Researcher: The starting design is a 70-residue minibinder against a glycosyl transferase family 1 domain-containing protein from unclassified Ignavibacteria.

Target sequence: MEYLSIADVCIAPDQPNGLNEYLTLIKVMEYMKAKKPFVSFDLKETRDLAKGSGLYADSLDDFIQKILKIIDDPQLAAKLGKEGKAIIENEYLWEHSEKKLLSLYTKLLQ

Starting binder: MDDDRLRDLEERLREIEQEQREILKLIEKALKKYAKRKGKRIVVVVYPRNGGTIVIIRIRRRDDDDDDDS

Structure prediction before any mutation:
Amino acid sequence: MEYLSIADVCIAPDQPNGLNEYLTLIKVMEYMKAKKPFVSFDLKETRDLAKGSGLYADSLDDFIQKILKIIDDPQLAAKLGKEGKAIIENEYLWEHSEKKLLSLYTKLLQ
Amino acid sequence: MDDDRLRDLEERLREIEQEQREILKLIEKALKKYAKRKGKRIVVVVYPRNGGTIVIIRIRRRDDDDDDDS
């Protein structure tokens, strides 16, 4: 957790195709717990979990631009982090997200 | 039989991680060019963890110039 506390922005650069949803979801949950803004590629499960608490990119260039947007706007960074922390602190959503993550993991292993 | 499927899954995960590292290199290169033009330093920290690699970005001011890059 110490490394997350010093972050200005966190990233999950997993491409939006194939089996990457599991890896991205794990990272994003950690970022939200740390009250940090993040950028990821646009993956359905990530957007469903994190909703408006992150920025979602359509390309590598877009990814970089969204990192820069957060870097240049501390108020946006704080707002995104607050929203992510609030979402993950909801015990109901947290347990639901864990079940969804386990379901996705089980599907990938079969 | 199950060993073969587990081995295949492990290899696919290694390939995914390698692809992520390549993408990270491109992101870091672009961010460092931007930071240099703005008089800032960007530090990309990669931290391995269970279930995924954590990647954070820290921004520092460069007003106090540092000659360690010679």
């Amino acid at each position: 957790m110490e490394y997350l506390s010093i972050a200005d922005v966190c990233i999950a650069p997993d491409q939006p195709n194939g089996l990457n949803e599991y890896l991205t979801l794990i990272k994003v949950m950690e970022y939200m717990k740390a009250k940090k803004p993040f950028v990821s590629f646009d993956l359905k499960e990530t957007r469903d979990l994190a909703k408006g608490s992150g920025l979602y990119a359509d390309s590598l260039d877009d990814f970089i631009q969204k990192i820069l947007k957060i870097i240049d706007d501390p108020q946006l960074a704080a707002k995104l982090g607050k929203e992510g922390k609030a979402i993950i602190e909801n015990e109901y959503l947290w347990e639901h997200s864990e079940k969804k993550l386990l379901s996705l993991y089980t599907k990938l292993l079969q | 039989m199950d060993d073969d499927r587990l081995r295949d899954l492990e290899e696919r995960l290694r390939e995914i991680e390698q692809e992520q590292r390549e993408i990270l290199k491109l992101i870091e290169k672009a961010l460092k060019k931007y930071a240099k033009r703005k008089g800032k330093r960007i530090v990309v920290v990669v931290y391995p963890r269970n279930g995924g690699t954590i990647v954070i970005i820290r921004i520092r001011r460069r007003d106090d110039d540092d000659d360690d890059d010679s």

How does it sit?

Modeller: Every structure and binding outcome here comes from computation, not experiment. The binder's second strand pairs with a target strand, V55 and I57 making backbone hydrogen bonds with target D8, V9 and I11. Its helix lays L26, I27, A30, L31 and Y34 along a hydrophobic face formed by target L60, F63, I64, I67 and L68. Each round mutates the parent, meaning the best design so far.

Researcher: Round 1 is L24A+L31H. L24 grazes target I11, while L31 rests against target I67 and L68. Would you keep this variant or drop it?

Modeller: Drop it; predicted binding suffers badly. Neither new residue holds a contact, and binder I23 and Y34 lose their links to target Q15 and D72. Polar histidine probably suits the greasy patch poorly, though shortening L24 may also matter.

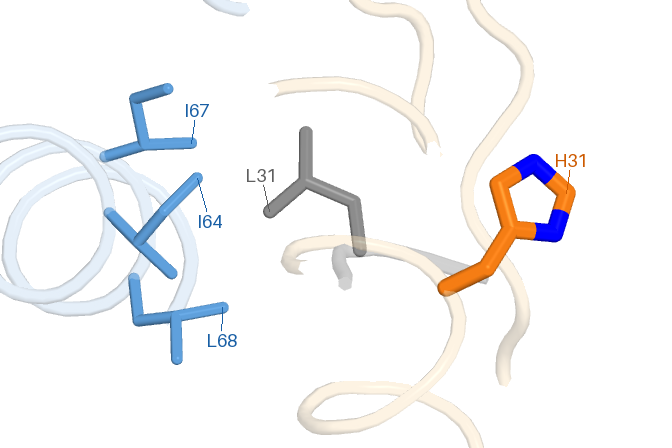
L31H beside target I64, I67 and L68, with the old side chain gray, the new one orange and target residues blue. These views use one predicted model apiece and draw its polar contacts as dashes; a bond that most other predictions lack is treated as absent in the text.

Researcher: Round 2, R7L+L9F, changes two helix residues with no stable hold on the target. Is binding increased, decreased or unchanged?

Modeller: Essentially unchanged in the prediction, so the parent stays. Binder Y34 adds packing against target D72, but neither new side chain engages the target, which probably explains the indifference.

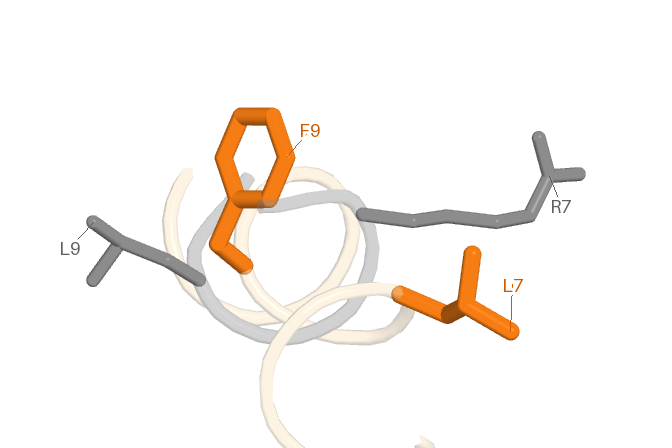
L9F and R7L, with the old binder laid onto the new pose and no target residue near enough to draw.

Researcher: Round 3 is R5D+E19T+I23D+V55A. R5 is unengaged, E19 brushes target Q15, and I23 leans on it. V55 packs against target I11, and its backbone bonds to target I11 and Y31. How do you rate the change?

Modeller: Harmful to predicted binding, most likely. A55 retains target I11 but loses the bond to Y31, while D23 shifts to target L60. A carboxylate beside leucine could be costly, as could the lost bond.

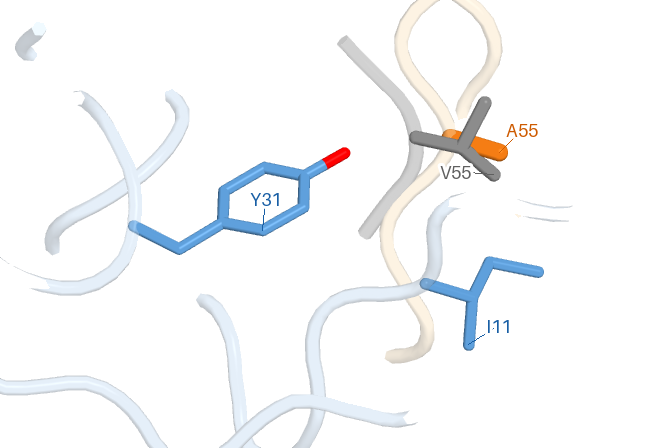
V55A with target I11 and Y31.

Researcher: Round 4 is R12H+I27R+K40R+R49W. Only I27 has steady partners, target I11, L60 and F63. Keep or drop?

Modeller: Drop it; modelled binding is far worse, and the binder cannot be placed reliably. A charge entering that hydrophobic cluster is the likeliest cause, although four mutations arrive together.

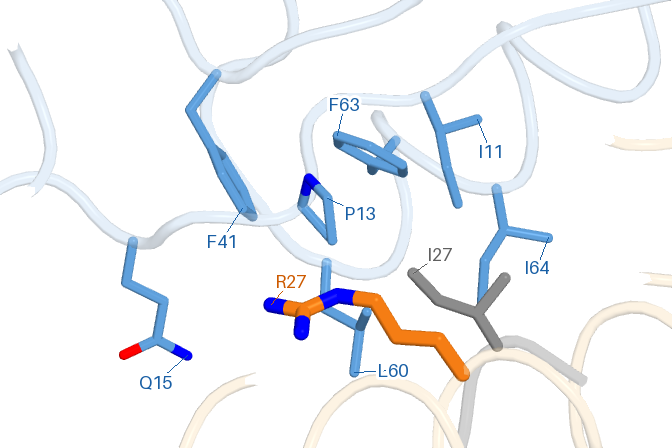
I27R among target I11, L60, F63 and I64.

Researcher: Round 5 is L9Y+I56R. L9 has no lasting contact, and I56 lies against target I6 and A7. How would you classify the effect?

Modeller: Predicted binding is decreased. Y9 reaches target L109, but R56 gives up the isoleucine's packing and only skims target D8 and V9. That loss plausibly outweighs anything the tyrosine adds.

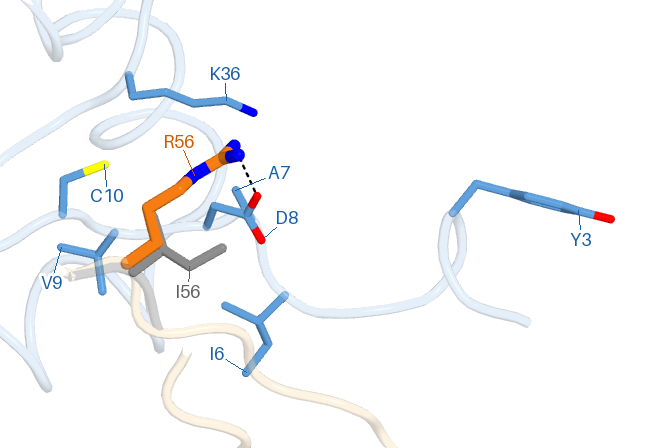
I56R near target I6, A7, D8 and V9.

Researcher: Round 6 is I16F+L31F+K40R+R58K. I16 grazes target L19 and N20, L31 meets target I67 and L68, and K40 is free. R58 packs against target I6 and bonds to its backbone. Your rating?

Modeller: Very harmful, the prediction says. Yet F16 gains target D14, N20 and L23, F31 adds target I64, and K58 forms a salt bridge with target D8. Binder Q20 loses its hydrogen bond to target D14. The larger rings may crowd the interface, but the contacts alone don't explain so large a fall.

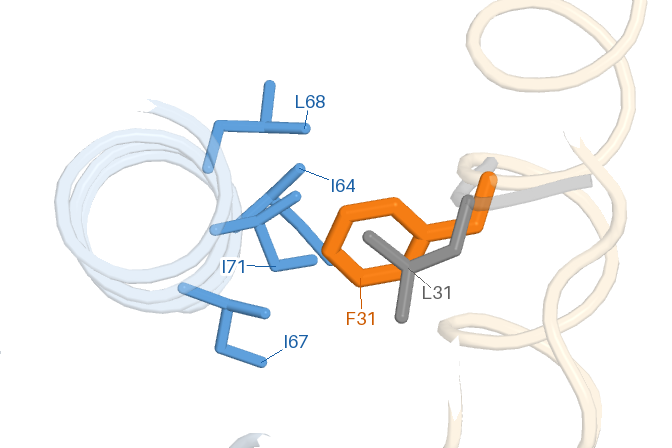
L31F with target I64, I67, L68 and I71.

Researcher: Round 7 is R5E+L9F+L26I+R49K. L26 sits on target L60, and the others lack regular partners. Would you keep it?

Modeller: Either way; computed binding hardly shifts, and the parent stays. I26 still covers target L60, as seems reasonable for a similar side chain, and K49 brushes target Y3 and E30. F9 and I16 pick up target L109 and L19 without evident benefit.

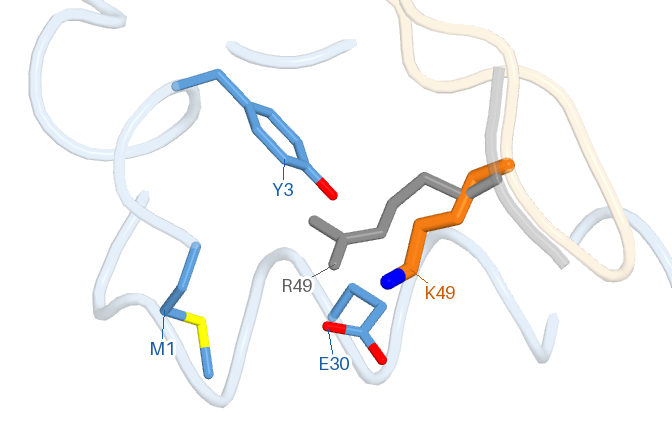
R49K near target M1, Y3 and E30.

Researcher: Round 8 is R5L+E19D+I27V+I59V. R5 is free, E19 skims target Q15, and I27 nestles among target I11, L60 and F63. I59 touches target D8 and I71, with a backbone bond to the former. Increased, decreased or unchanged?

Modeller: About unchanged, as modelled. V27 keeps only target F63, V59 preserves its contacts, and the other two make little or no contact. Both isoleucine sites appear to tolerate a smaller hydrophobic residue.

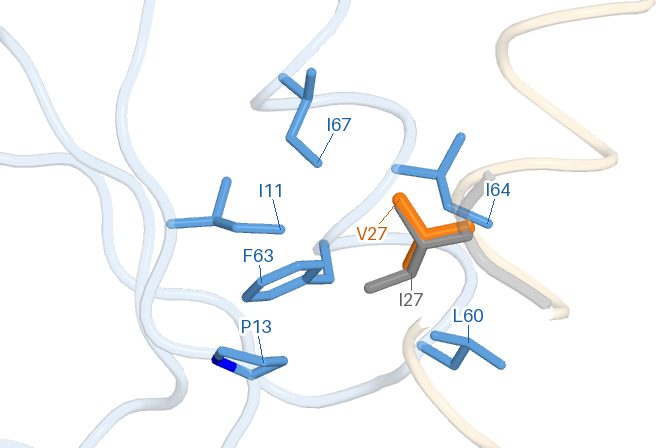
I27V among target I11, L60, F63 and I67.

Researcher: Round 9 is R12Q+Q20N. R12 has no settled partner, while Q20 hydrogen-bonds to target D14. How does it rate?

Modeller: Most likely neutral for predicted binding. Binder N20 keeps that bond and also packs against target D14, while binder I16 gains target N20. The shorter amide apparently does the same job.

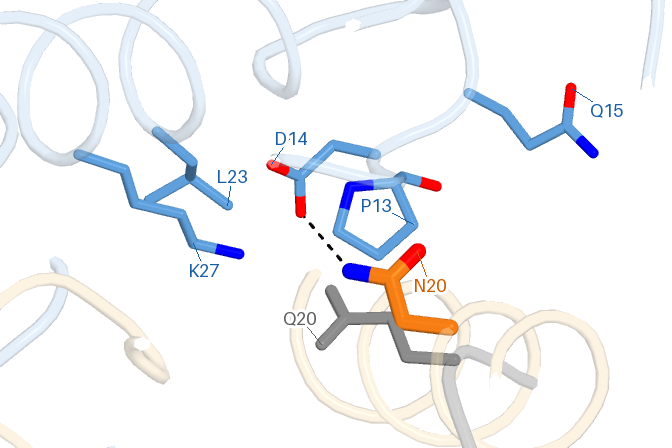
Q20N beside target P13, D14 and Q15.

Researcher: Round 10 is L9A+L26F. L9 is unengaged, and L26 contacts target L60. Keep or drop?

Modeller: Either way; expected binding stays level, so neither mutation carries forward. A9 just reaches target L108, and F26 spans target L60 and I64. Position 26 seems to accept several hydrophobic shapes without rewarding extra size.

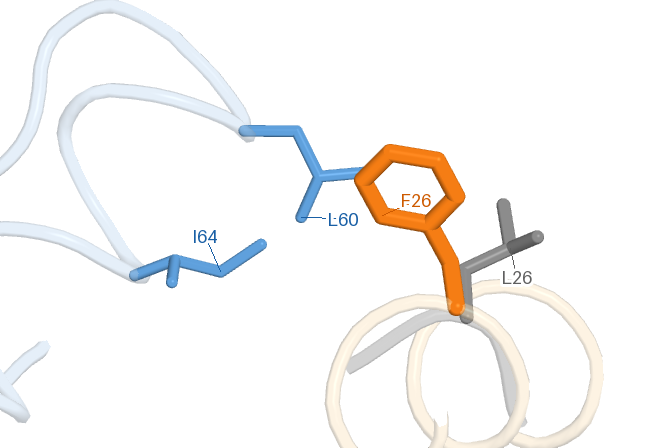
L26F with target L60 and I64.

Researcher: Round 11 is I23T+Y47R. I23 rests on target Q15, and Y47 on target Y3. How do you classify it?

Modeller: Predicted binding is roughly unchanged. T23 hydrogen-bonds to target Q15 and touches target F41, while R47 still lies against target Y3. Both sites seem able to take a polar replacement that keeps the original partner.

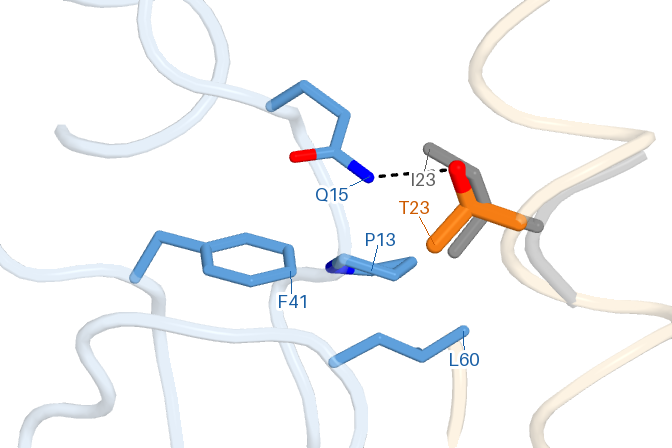
I23T near target P13, Q15, F41 and L60.

Researcher: Round 12 is I27W+I57H. I27 contacts target I11, L60 and F63. I57 pairs with the backbone of target D8 and V9 and packs against target V9, I11 and I67. Your rating?

Modeller: Severely harmful in the prediction, with no dependable bound arrangement. Both isoleucines meet target I11, so they probably share a tight core. Tryptophan may be too large for it, histidine too polar, or both.

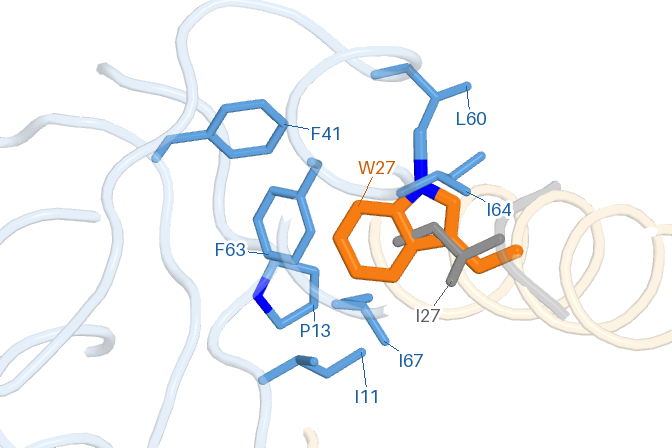
I27W among target I11, L60, F63 and I67.

Researcher: Round 13 is I54H+V55L. I54 lies against target K27 and Y31. V55 sits on target I11, with backbone bonds to it and to target Y31. Would you keep this one?

Modeller: Drop it; modelled binding suffers. H54 trades target K27 for Y3. L55 still touches target I11 but loses both backbone bonds, and binder R58 loses its bond to target I6. That suggests a disturbed strand pairing, for which either mutation could be responsible.

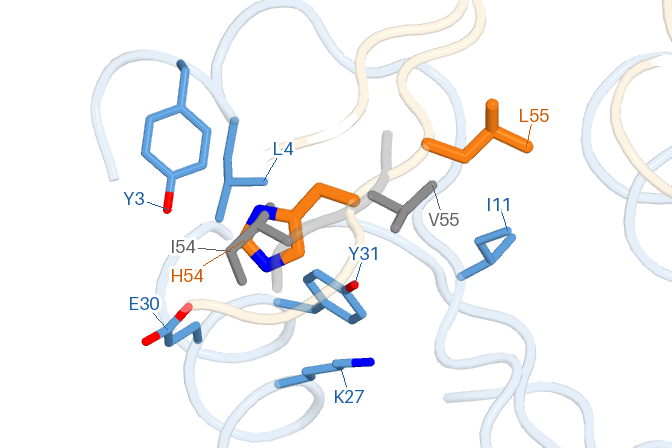
I54H and V55L with target Y3, I11, K27 and Y31.

Researcher: Round 14 is I27K+R49H. I27 sits among target I11, L60 and F63, and R49 has no firm contact. Increased, decreased or unchanged?

Modeller: Predicted binding is greatly decreased, and no trustworthy pose emerges. Variants with arginine, tryptophan or lysine at 27 all behave this way, whereas valine is tolerated. I infer a need for a compact nonpolar side chain, though none is tested alone.

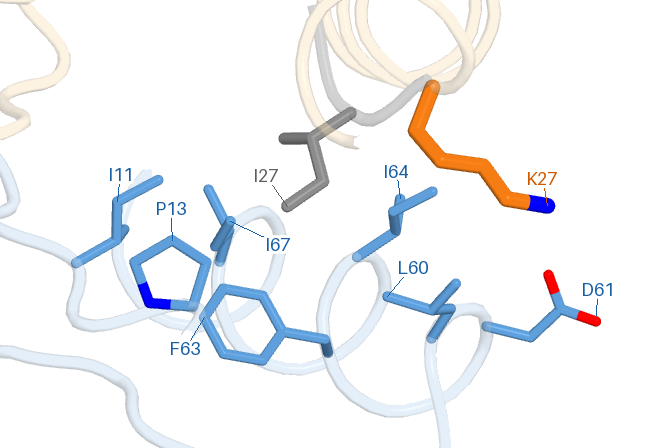
I27K among target I11, L60, F63 and I64.

Researcher: Round 15 is Q20N+Y47H+G52N+T53Q. Q20 bonds to target D14, and Y47 meets target Y3. G52 grazes target K27, to which the T53 backbone bonds. How do you rate it?

Modeller: Beneficial to predicted binding, most likely, and all four mutations enter the new parent. N52 packs against target L23 and hydrogen-bonds to its backbone and to target K27. The other three keep their partners, while binder I16 settles onto target L19 and N20. Asparagine at 52 offers bonding groups that glycine lacks, a plausible source of the gain, but its effect isn't isolated.

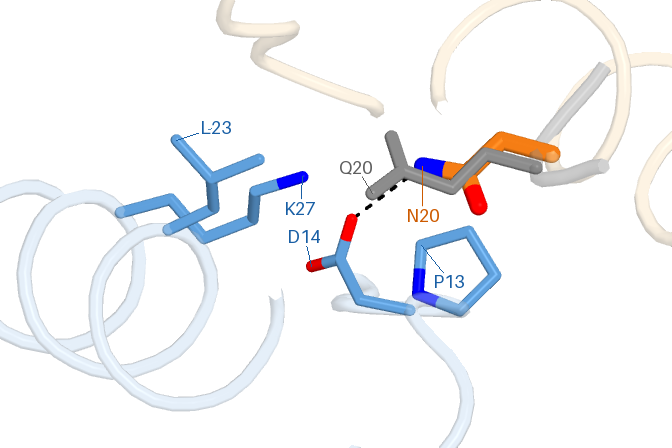
Q20N with target P13, D14, L23 and K27.

Researcher: Round 16 is L9F+I54F. In this parent, L9 is unengaged and I54 touches target Y3, L4, K27, E30 and Y31. Keep or drop?

Modeller: Keep it; computed binding improves, making this the parent. F9 lies against target L19 and L108, and F54 exchanges target L4 for M1, although binder R49 loses a salt bridge to target E30. A phenyl ring may suit the site's two tyrosines better than isoleucine or the more polar histidine. L9F appears in two earlier neutral variants, but its contacts differ here, so either mutation may contribute.

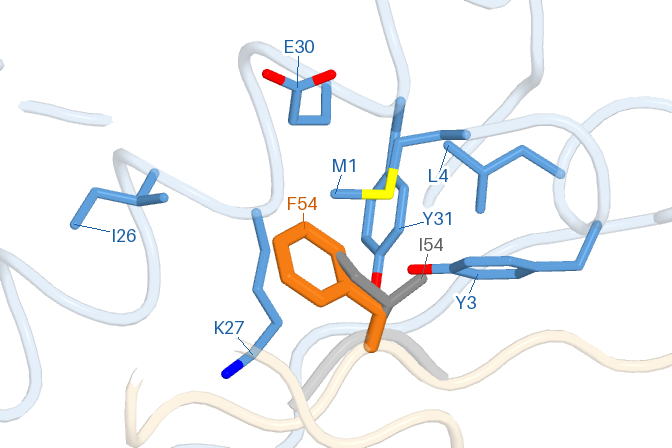
I54F among target M1, Y3, K27, E30 and Y31.

Researcher: Round 17 is F9V+R49V+R58H+I59Y. F9 contacts target L19 and L108, and R49 target M1. R58 packs and bonds at target I6, and I59 does so at target D8 while touching target I71. How would you classify it?

Modeller: Sharply decreased, by prediction, so the parent stays. V9 only brushes target L108, and V49 lets go of target M1. H58 keeps the bond to target I6 without the packing and adds one to target D8, while Y59 retains its partners. Lost packing may be responsible, or tyrosine's bulk, but these can't be separated.

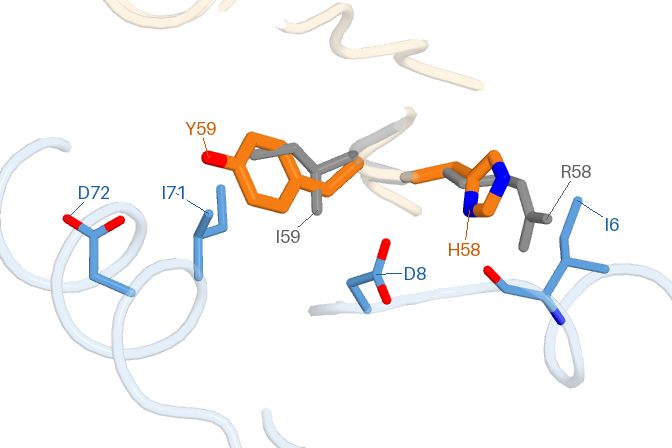
I59Y and R58H with target I6, D8, I71 and D72.

Researcher: Which design is best overall?

Modeller: The one from round 16, carrying L9F+Q20N+Y47H+G52N+T53Q+I54F. Its predicted binding is far better than the starting design's, and its interface is modelled with confidence.

Final binder: MDDDRLRDFEERLREIEQENREILKLIEKALKKYAKRKGKRIVVVVHPRNGNQFVIIRIRRRDDDDDDDS

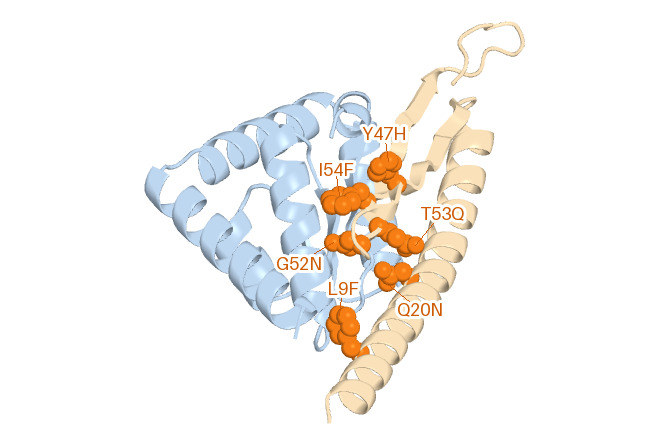
The whole final complex, with the target pale blue, the binder pale orange and side chains that differ from the start as orange spheres.

Researcher: What does this target want from a binder?

Modeller: The predictions favor a paired strand beside a hydrophobic helix face. On the strand, V55 and I57 combine backbone bonds with packing around target V9 and I11, I56 covers target I6 and A7, and position 59 takes isoleucine or valine. On the helix, they favor a compact aliphatic residue at 27 against target F63, and leucine at 31 against target I67 and L68. Position 26 accepts various hydrophobic residues.

Around that core, the favored design has an amide at 20 for target D14, asparagine at 52 for target L23 and K27, and phenylalanines at 9 and 54, though the gains belong to combinations. The predictions argue against charge or great bulk at 27, histidine or phenylalanine at 31, arginine at 56, histidine at 57, and changes that loosen the strand's backbone bonds, each seen alongside other mutations. Extra contacts alone do not ensure better predicted binding.